Side chains at an antibody interface with a DUF1659 protein

A phenylalanine sits on one strand of our target, beside a helix rich in hydrophobic side chains. The target is a DUF1659 domain-containing protein from Ligilactobacillus, and the binder is an antibody Fv.

Target sequence: MNHEMWEKTSIVVQSTKEDGTERKRNFNNIAQETTDEQLVNFGNLVAQLTGEDTDQLLVKVTTAMN

Starting design: VH: QVQLVQSGAEVKKPGASVKVSCKASGYTFTSYAINWVRQATGQGLEWMGWILPRNGNTGYAQKFQGRVTMTRNTSISTAYMELSSLRSEDTAVYYCARENENLDSFPPAYWGQGTTVTVSS VL: QSVLTQPPSVSAAPGQKVTISCSGSSSKPFSGGVSWYQQLPGTAPKLLIYDDDERPSGIPDRFSGSKSGTSATLGITGLQTGDEADYYCGTMDFLPGFSIVFGGGTKLTVL

Predicted structure:
């Protein structure tokens, strides 16, 4: 991590549609300082908005190397 | 074809309540959240809250918490927004809007025609 | 608390290009992606752009979106007199709870 520079964080919320097929929702520009607790709460809010329980929450972090 | 048709204009006195309806057609009403957004004359858009018709879950903007109630009747594909304790500042056009169906975010994509609510003494 | 700032007005001649900016007050204002709306006089808003740069079906490619850091931009090329409208940016805010935030709007005048 000595030469790494954070560039962006995004998340993918995975859920299951009524017909049994997978749904993925990608949310970009998540703040670097966002905690794991805040990310879990984010997934819960998406589930409340959609009525689709969150099966998996994936966090993607992009860092630059010098 | 997604369509949202709202109830007609209302004139109210301060302290009264108003209930605006939003009848949906052209899609499965229970599958998508309905947002309510208002716009005072010559002003910007102000989000009020959402309802998911499948289960009646709601979330309200803090400014309206305690004064707004969003409901639905799934048998007639209709969402409702009721705003109580009306003030002159509540004079606005009120829109219902359905979220986009296939996206990474939930922008209001399909809008009703708007309902003008005028609050005057 | 996210606040989205837009210039109050912009203008350009038919056939020209114009850009409309949208700036967030927080360090990461667009966590739910940037959306753009067109509001023609006397009508409901219409979604032009979602997820920063995606166009819904039926929106011509002369409308484009981009984002860099805390700033987003709507671009309109080949301006037409029918493009004269108010334009709003929007995003979702999830902290502490879900909300939708709109910019103050930009009036586009086509001279």
């Amino acid at each position: 991590m000595n030469h790494e520079m954070w560039e962006k964080t995004s998340i993918v919320v995975q859920s299951t549609k009524e017909d049994g097929t997978e749904r993925k929702r990608n949310f970009n520009n998540i703040a670097q300082e966002t905690t794991d607790e805040q990310l879990v709460n984010f997934g819960n809010l998406v589930a409340q908005l959609t009525g689709e329980d969150t099966d998996q929450l994936l966090v993607k972090v992009t860092t630059a190397m010098n | 074809q997604v369509q949202l048709v709202q109830s007609g204009a209302e004139v109210k006195k301060p302290g009264a309540s108003v209930k605006v309806s939003c009848k949906a057609s052209g899609y499965t009403f229970t599958s998508y959240a309905i947002n309510w957004v208002r716009q005072a004359t010559g002003q910007g858009l102000e989000w009020m809250g959402w309802i998911l018709p499948r289960n009646g879950n709601t979330g309200y903007a803090q400014k309206f918490q305690g004064r707004v109630t969003m409901t639905r009747n799934t048998s007639i594909s209709t969402a409702y927004m009721e705003l109580s304790s009306l003030r002159s500042e509540d004079t606005a056009v009120y829109y219902c809007a359905r979220e986009n169906e296939n996206l990474d975010s939930f922008p209001p994509a399909y809008w009703g025609q708007g309902t003008t609510v005028t609050v005057s003494s | 608390q996210s606040v989205l700032t837009q210039p109050p007005s912009v203008s350009a001649a038919p056939g020209q290009k114009v850009t409309i900016s949208c700036s967030g007050s927080s360090s990461k204002p667009f966590s739910g992606g940037v959306s753009w709306y067109q509001q023609l006089p006397g009508t409901a808003p219409k979604l032009l752009i979602y997820d920063d740069d995606e166009r819904p079906s039926g929106i011509p490619d002369r409308f484009s979106g981009s984002k860099s850091g805390t700033s987003a931009t709507l671009g309109i090329t080949g301006l037409q007199t029918g493009d004269e409208a108010d334009y709003y940016c929007g995003t979702m805010d999830f902290l502490p709870g879900f909300s939708i935030v709109f910019g103050g709007g930009t009036k586009l005048t086509v001279l």

Every structure here is computed, and every verdict on binding is a prediction rather than a measurement. Numbering is sequential along each chain and follows no antibody scheme. Binder residues are marked heavy-chain or light-chain, and all others are the target's.

At the start, that phenylalanine, Phe27, meets heavy-chain Phe106 and light-chain Met92 and Phe94. Each trial makes two replacements in the baseline, our best design so far.

Trial 1. We begin with heavy-chain L52I/S105R, where the leucine rests against Thr50 and the serine grazes Phe27. Predicted affinity falls, and we keep the starting design. The variant cannot be placed reliably, so contacts offer no explanation.

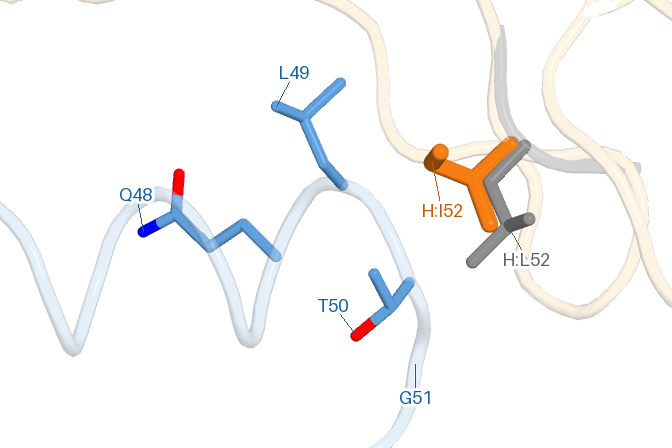
Heavy-chain L52I is overlaid on the earlier pose, with the old side chain gray, the new one orange and target Gln48 to Gly51 blue. The close-ups each come from a single predicted structure, whose polar contacts are dashed; the text follows the consensus of the predictions, so the two can differ.

Trial 2. In heavy-chain D104I/light-chain F30L, the aspartate skims the strand from Lys24 to Phe27, and the phenylalanine's backbone hydrogen-bonds to Asn29. This is a poorer predicted binder, and we set it aside. Its pose is too uncertain to tell us why.

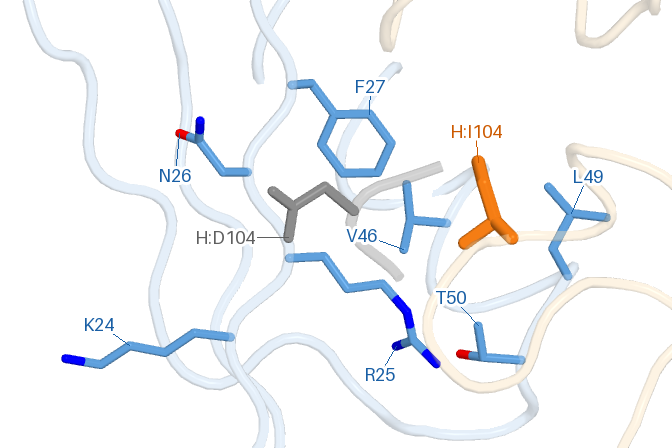
Heavy-chain D104I is overlaid on the earlier pose near target Lys24 to Phe27.

Trial 3. Heavy-chain L103Q/light-chain L95F replaces one leucine that brushes Arg25 and another that lies against Gln38. Predicted affinity rises, giving a new baseline. The glutamine's backbone bonds to Arg25, and the phenylalanine keeps the Gln38 contact. Heavy-chain Arg54 gains a bond to the Thr50 backbone, while light-chain Met92 leaves Phe27. A polar residue may suit the charged strand, or a ring may cover the helix better.

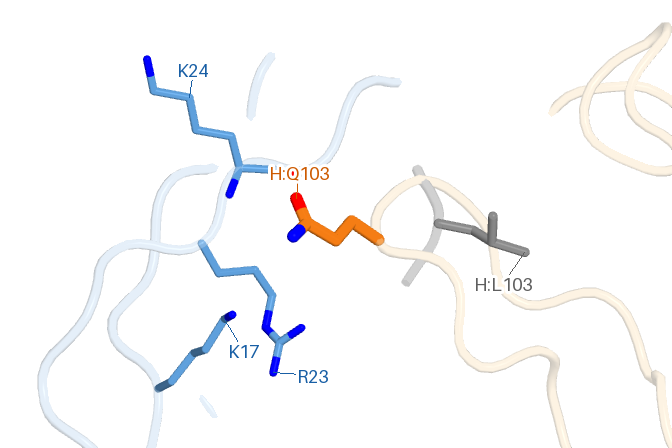
Heavy-chain L103Q appears with target Lys17, Arg23 and Lys24.

Trial 4. Heavy-chain Q103S/light-chain F30L changes that Arg25-bonded glutamine and a phenylalanine now just grazing Asn28 and Asn29. Predicted affinity is about level, so the baseline stays. The serine loses the bond, but the leucine's backbone bonds to Asn29 and heavy-chain Asp104 forms a salt bridge with Arg23. Gains and losses may cancel.

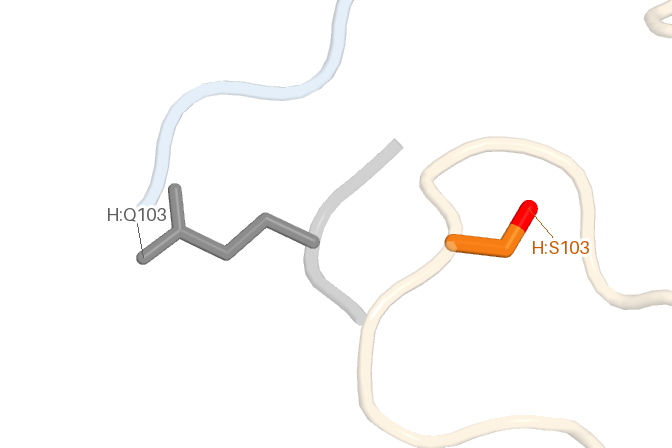
Heavy-chain Q103S is shown with the old binder on the new pose and no target residue close enough to draw.

Trial 5. Next comes heavy-chain F106M/light-chain F30Y. The first ring nestles among Arg25, Phe27, Leu49 and Thr50, and the second brushes Asn28 and Asn29. The variant is inferior by the score and is dropped. In a shifted pose, the tyrosine reaches Gln38 and Phe42, but the methionine misses Leu49 and Thr50. A ring may bridge strand and helix better than a flexible chain.

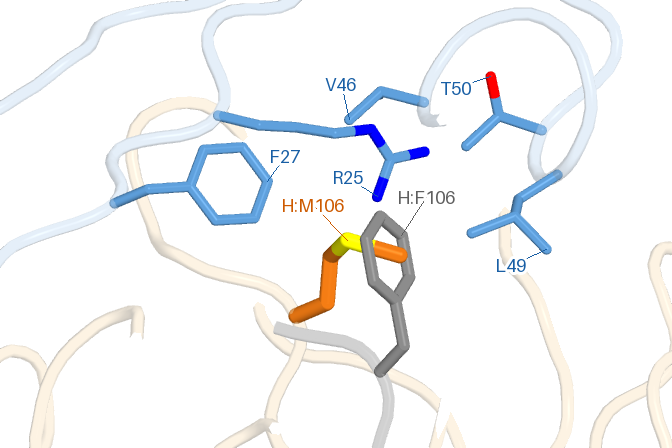
Heavy-chain F106M appears with target Arg25, Phe27, Leu49 and Thr50.

Trial 6. With light-chain P29K/S31T, we replace a proline glancing off Asn29 and a serine lightly touching Phe27 through Ile30. Predicted binding hardly changes, and the baseline stands. The lysine finds no lasting partner, and the threonine leans on Ile30, apparently without net benefit.

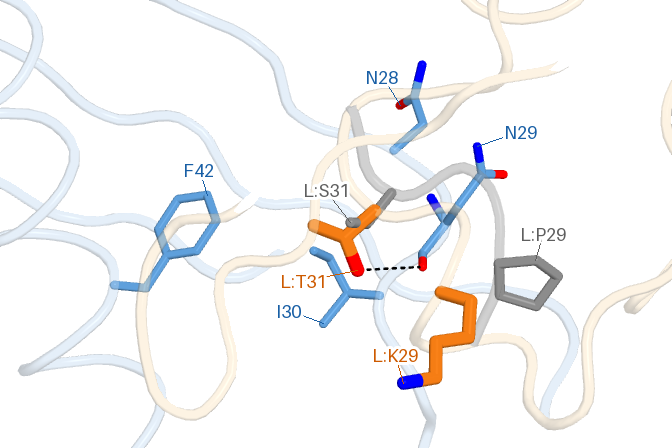
Light-chain P29K/S31T appears with target Asn28, Asn29 and Ile30.

Trial 7. Light-chain S31G/F95L removes that same serine and the ring lying against Gln38. The pair is predicted to destabilize the complex, so we keep neither. The glycine bonds to Asn29, backbone to backbone, and the leucine still meets Gln38, but light-chain Lys28 leaves Ala31. Together with trial 3, this suggests a preference for the ring, although glycine's flexibility could also cost something.

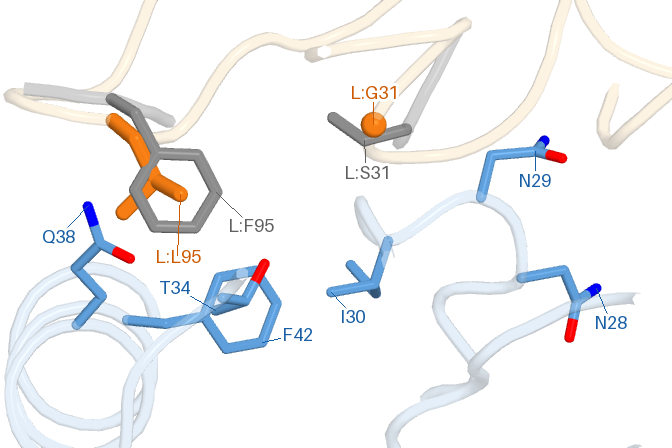
Light-chain S31G/F95L appears with target Asn29, Gln38 and Phe42.

Trial 8. In light-chain F30L/G97W, the phenylalanine skims Asn28 and Asn29, and the glycine just reaches Leu45. Predicted affinity falls, leaving the baseline in place. The binder shifts, setting the leucine against Ile30, Thr34 and Phe42, while contacts with Gln48 and Arg25 are lost elsewhere. The new tryptophan has no stable partner, and its bulk may be hard to accommodate.

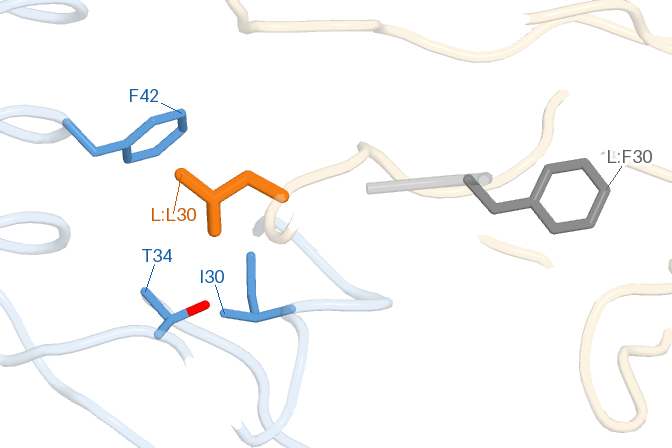
Light-chain F30L is shown near target Ile30, Thr34 and Phe42, with the old binder on the new pose.

Trial 9. Light-chain F30T/S31L alters two neighbors in faint contact around Asn28 and Asn29. We get a poorer predicted binder and discard it. Both new residues still only graze the target, and light-chain Lys28 loses Ala31. That loss also occurs in the neutral trial 4, so the contacts explain little.

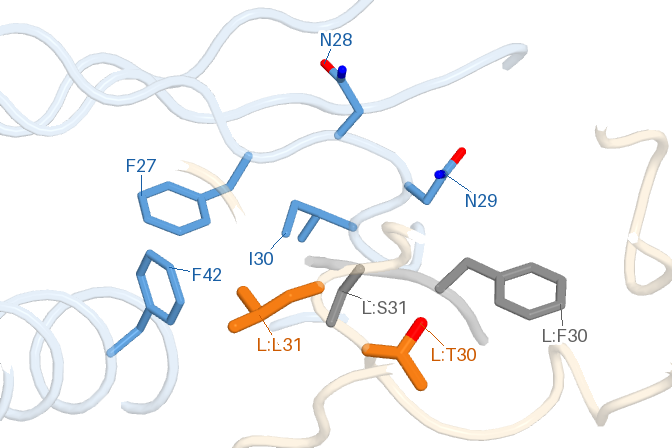
Light-chain F30T/S31L appears with target Phe27 to Ile30.

Trial 10. Heavy-chain L52I/light-chain P29L replaces the leucine on Thr50 and the proline grazing Asn29. By the score, the result is inferior, and the baseline holds. The isoleucine settles on Leu49 instead, and the new leucine makes no persistent contact. Branching nearer the backbone may fit less well at the helix end.

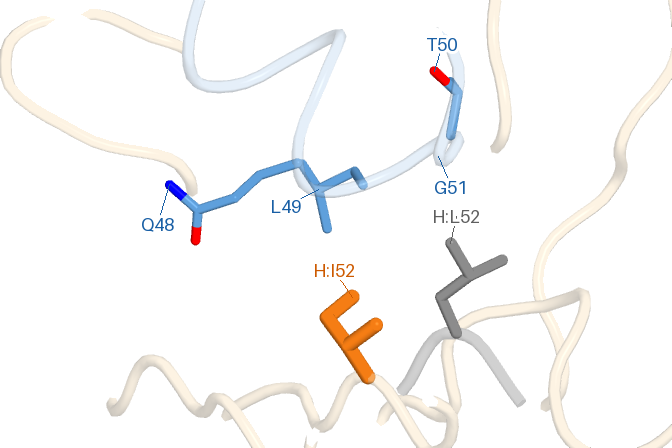
Heavy-chain L52I appears with target Gln48 to Gly51.

Trial 11. Light-chain G97A/F98L changes the glycine brushing Leu45 and a phenylalanine resting on Leu49. Predicted affinity falls, and neither is retained. Both new residues keep those partners, but heavy-chain Gln103 loses its bond to Arg25. Perhaps the loop needs glycine's freedom, or leucine covers less of the helix.

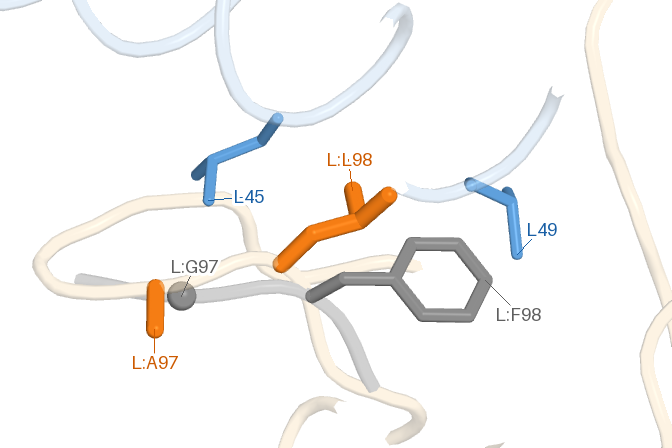
Light-chain G97A/F98L appears with target Leu45 and Leu49.

Trial 12. In heavy-chain F106W/light-chain P96Q, the phenylalanine spans Arg25, Phe27, Leu49 and Thr50, and the proline's backbone bonds to Asn41. These replacements are predicted to destabilize the complex and are left behind. The pose moves, and neither new residue holds on to the target. Tryptophan may be too large here, or losing proline may loosen its loop.

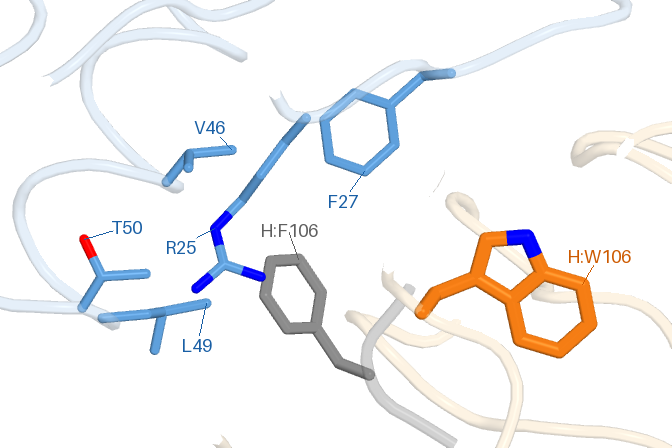
Heavy-chain F106W appears with target Arg25, Phe27, Leu49 and Thr50.

Trial 13. Heavy-chain W50Y/light-chain F30E replaces a tryptophan lying across Gln48 and Leu49 and the phenylalanine skimming Asn28 and Asn29. Predicted affinity falls sharply, so we keep the baseline. In an altered pose, the tyrosine retains only Leu49 and the glutamate grazes Phe42. A charge beside that hydrophobic ring could be costly, as could the reduced packing.

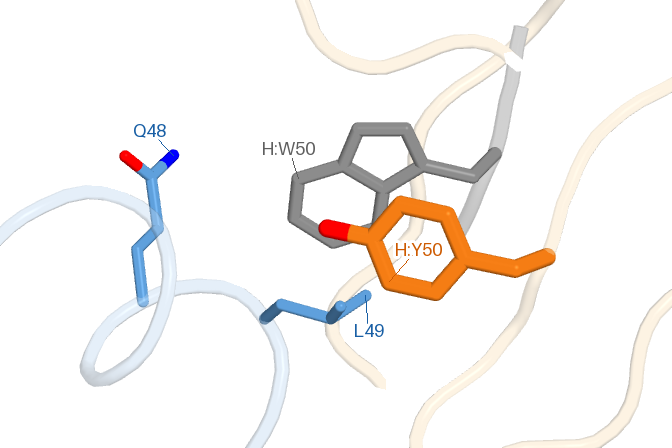
Heavy-chain W50Y appears with target Gln48 and Leu49.

Trial 14. Heavy-chain W50L/R54T changes the same tryptophan and an arginine that pairs with Glu18 and bonds to the Thr50 and Gly51 backbone. The score is about the same, and the baseline remains. The leucine scarcely reaches Leu49, while the threonine hydrogen-bonds to Glu18. As the binder shifts, heavy-chain Leu52 meets Leu49 and heavy-chain Asn55 bonds to the Thr50 backbone, which may compensate.

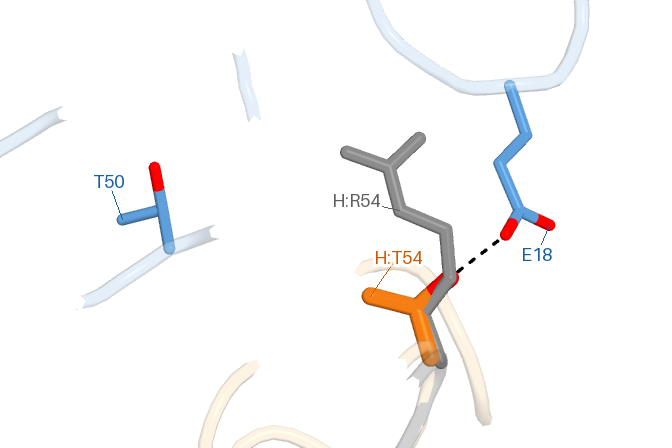
Heavy-chain R54T is shown near target Glu18 and Thr50, with the old binder on the new pose.

Trial 15. Heavy-chain R54H/light-chain P29L replaces the arginine engaging Glu18, Thr50 and Gly51, and the proline brushing Asn29. This is a better predicted binder and becomes the baseline. Neither new residue keeps a regular contact, and some packing on Phe27 is lost. However, heavy-chain Asp104 now presses against Arg25 and Asn26, its backbone bonding to Arg25, so the benefit may be indirect.

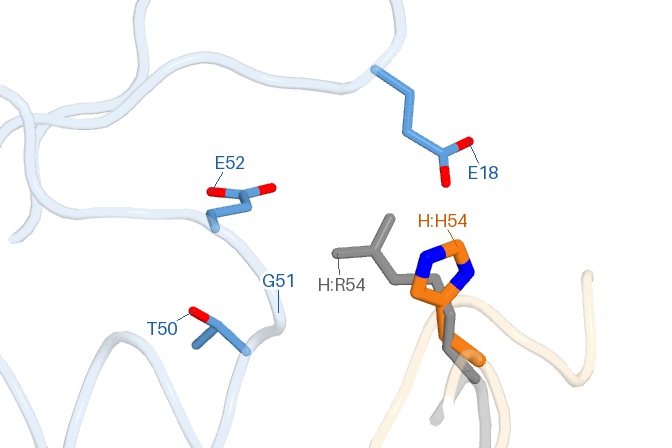
Heavy-chain R54H appears with target Glu18, Thr50 and Gly51.

Trial 16. In heavy-chain A33L/H54R, the alanine just reaches Leu49 and the histidine has no fixed partner. Predicted affinity rises, and we carry both forward. The leucine sits against Leu49, while the arginine recovers the Glu18 salt bridge and the bonds to the Thr50 and Gly51 backbone. Fuller hydrophobic packing, restored polar contacts or both could be responsible.

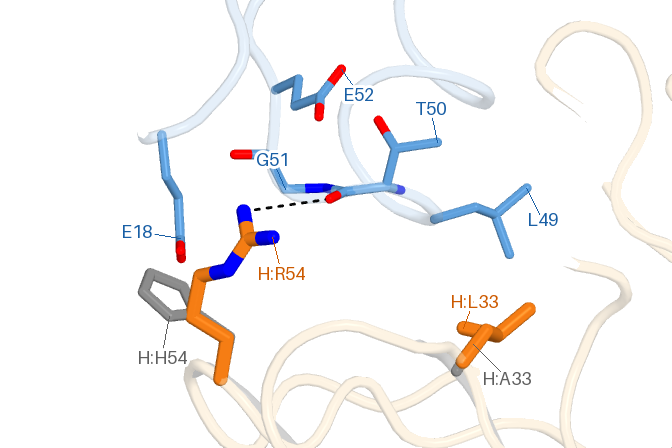
Heavy-chain A33L/H54R appears with target Glu18, Leu49, Thr50 and Gly51.

Trial 17. Heavy-chain D104L/light-chain F94W replaces an aspartate hydrogen-bonded to Arg25 and Asn26, and a ring set among Phe27, Phe42, Leu45 and Val46. The variant is far inferior by the score and is not kept. The tryptophan adds Leu49, while the leucine merely rests on Arg25. Lost strand bonds are a plausible cause, though the larger ring might also crowd the site.

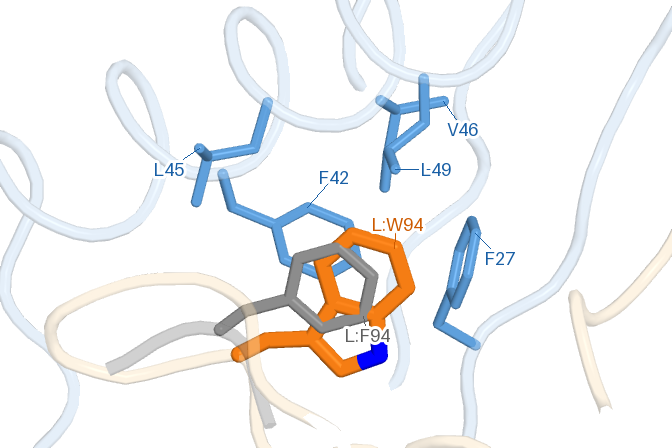
Light-chain F94W appears with target Phe27, Phe42, Leu45, Val46 and Leu49.

Trial 18. Heavy-chain D104F/F106P changes that strand-bonded aspartate and the ring against Arg25, Leu49 and Thr50. We get a much poorer predicted binder, and the baseline stays. The new phenylalanine takes over the old ring's partners and adds Phe27, while the proline makes no sustained contact. Relocated packing apparently cannot make up for the missing hydrogen bonds, and proline may distort the loop.

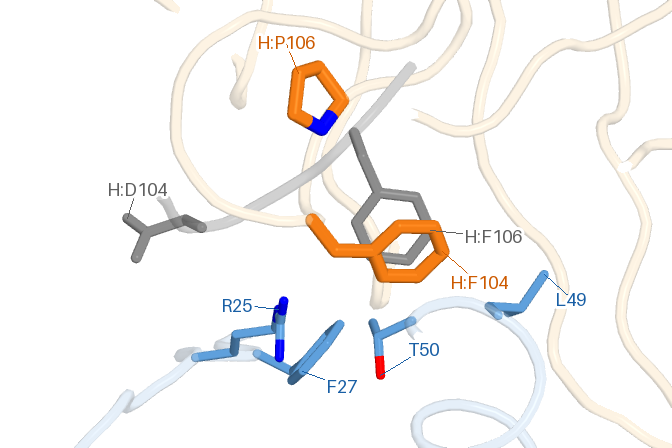
Heavy-chain D104F/F106P is shown near target Arg25, Phe27, Leu49 and Thr50, with the old binder on the new pose.

The best design overall comes from trial 16 and is a far better predicted binder than the start, with a confidently modelled interface. Its net replacements are heavy-chain A33L/L103Q and light-chain P29L/L95F.

Final design: VH: QVQLVQSGAEVKKPGASVKVSCKASGYTFTSYLINWVRQATGQGLEWMGWILPRNGNTGYAQKFQGRVTMTRNTSISTAYMELSSLRSEDTAVYYCARENENQDSFPPAYWGQGTTVTVSS VL: QSVLTQPPSVSAAPGQKVTISCSGSSSKLFSGGVSWYQQLPGTAPKLLIYDDDERPSGIPDRFSGSKSGTSATLGITGLQTGDEADYYCGTMDFFPGFSIVFGGGTKLTVL

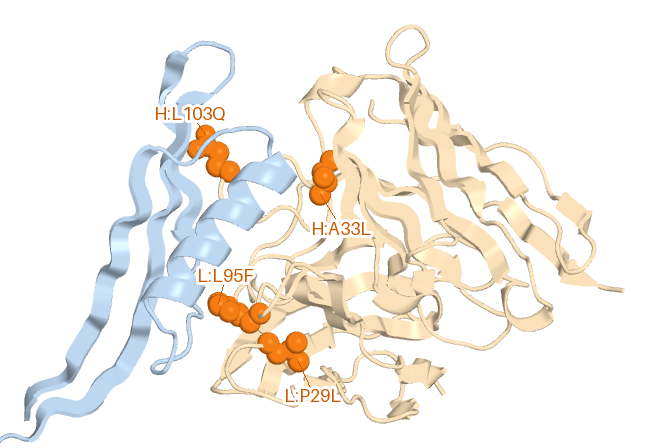
The final complex shows the target in pale blue and the binder in pale orange, with side chains that differ from the start as orange spheres.

So what does this target want? Because replacements always come in pairs, preferences at single positions are inferences. The predictions favor hydrophobic cover over Phe27 and the helix, supplied by light-chain Phe94, Phe95 and Phe98. Heavy-chain Leu33 and Trp50 add cover at Leu49, and heavy-chain Phe106 bridges strand and helix.

Around that patch they favor polar partners. Heavy-chain Asp104 bonds to Arg25 and Asn26, beside a glutamine or perhaps a serine at heavy-chain position 103. Heavy-chain Arg54 complements Glu18, although designs can fare well without it.

The predictions argue against hydrophobic residues at heavy-chain position 104, isoleucine at heavy-chain position 52, replacing heavy-chain Phe106, and enlarging light-chain Phe94 or Gly97. A charge at light-chain position 30, near Phe42, also looks best avoided.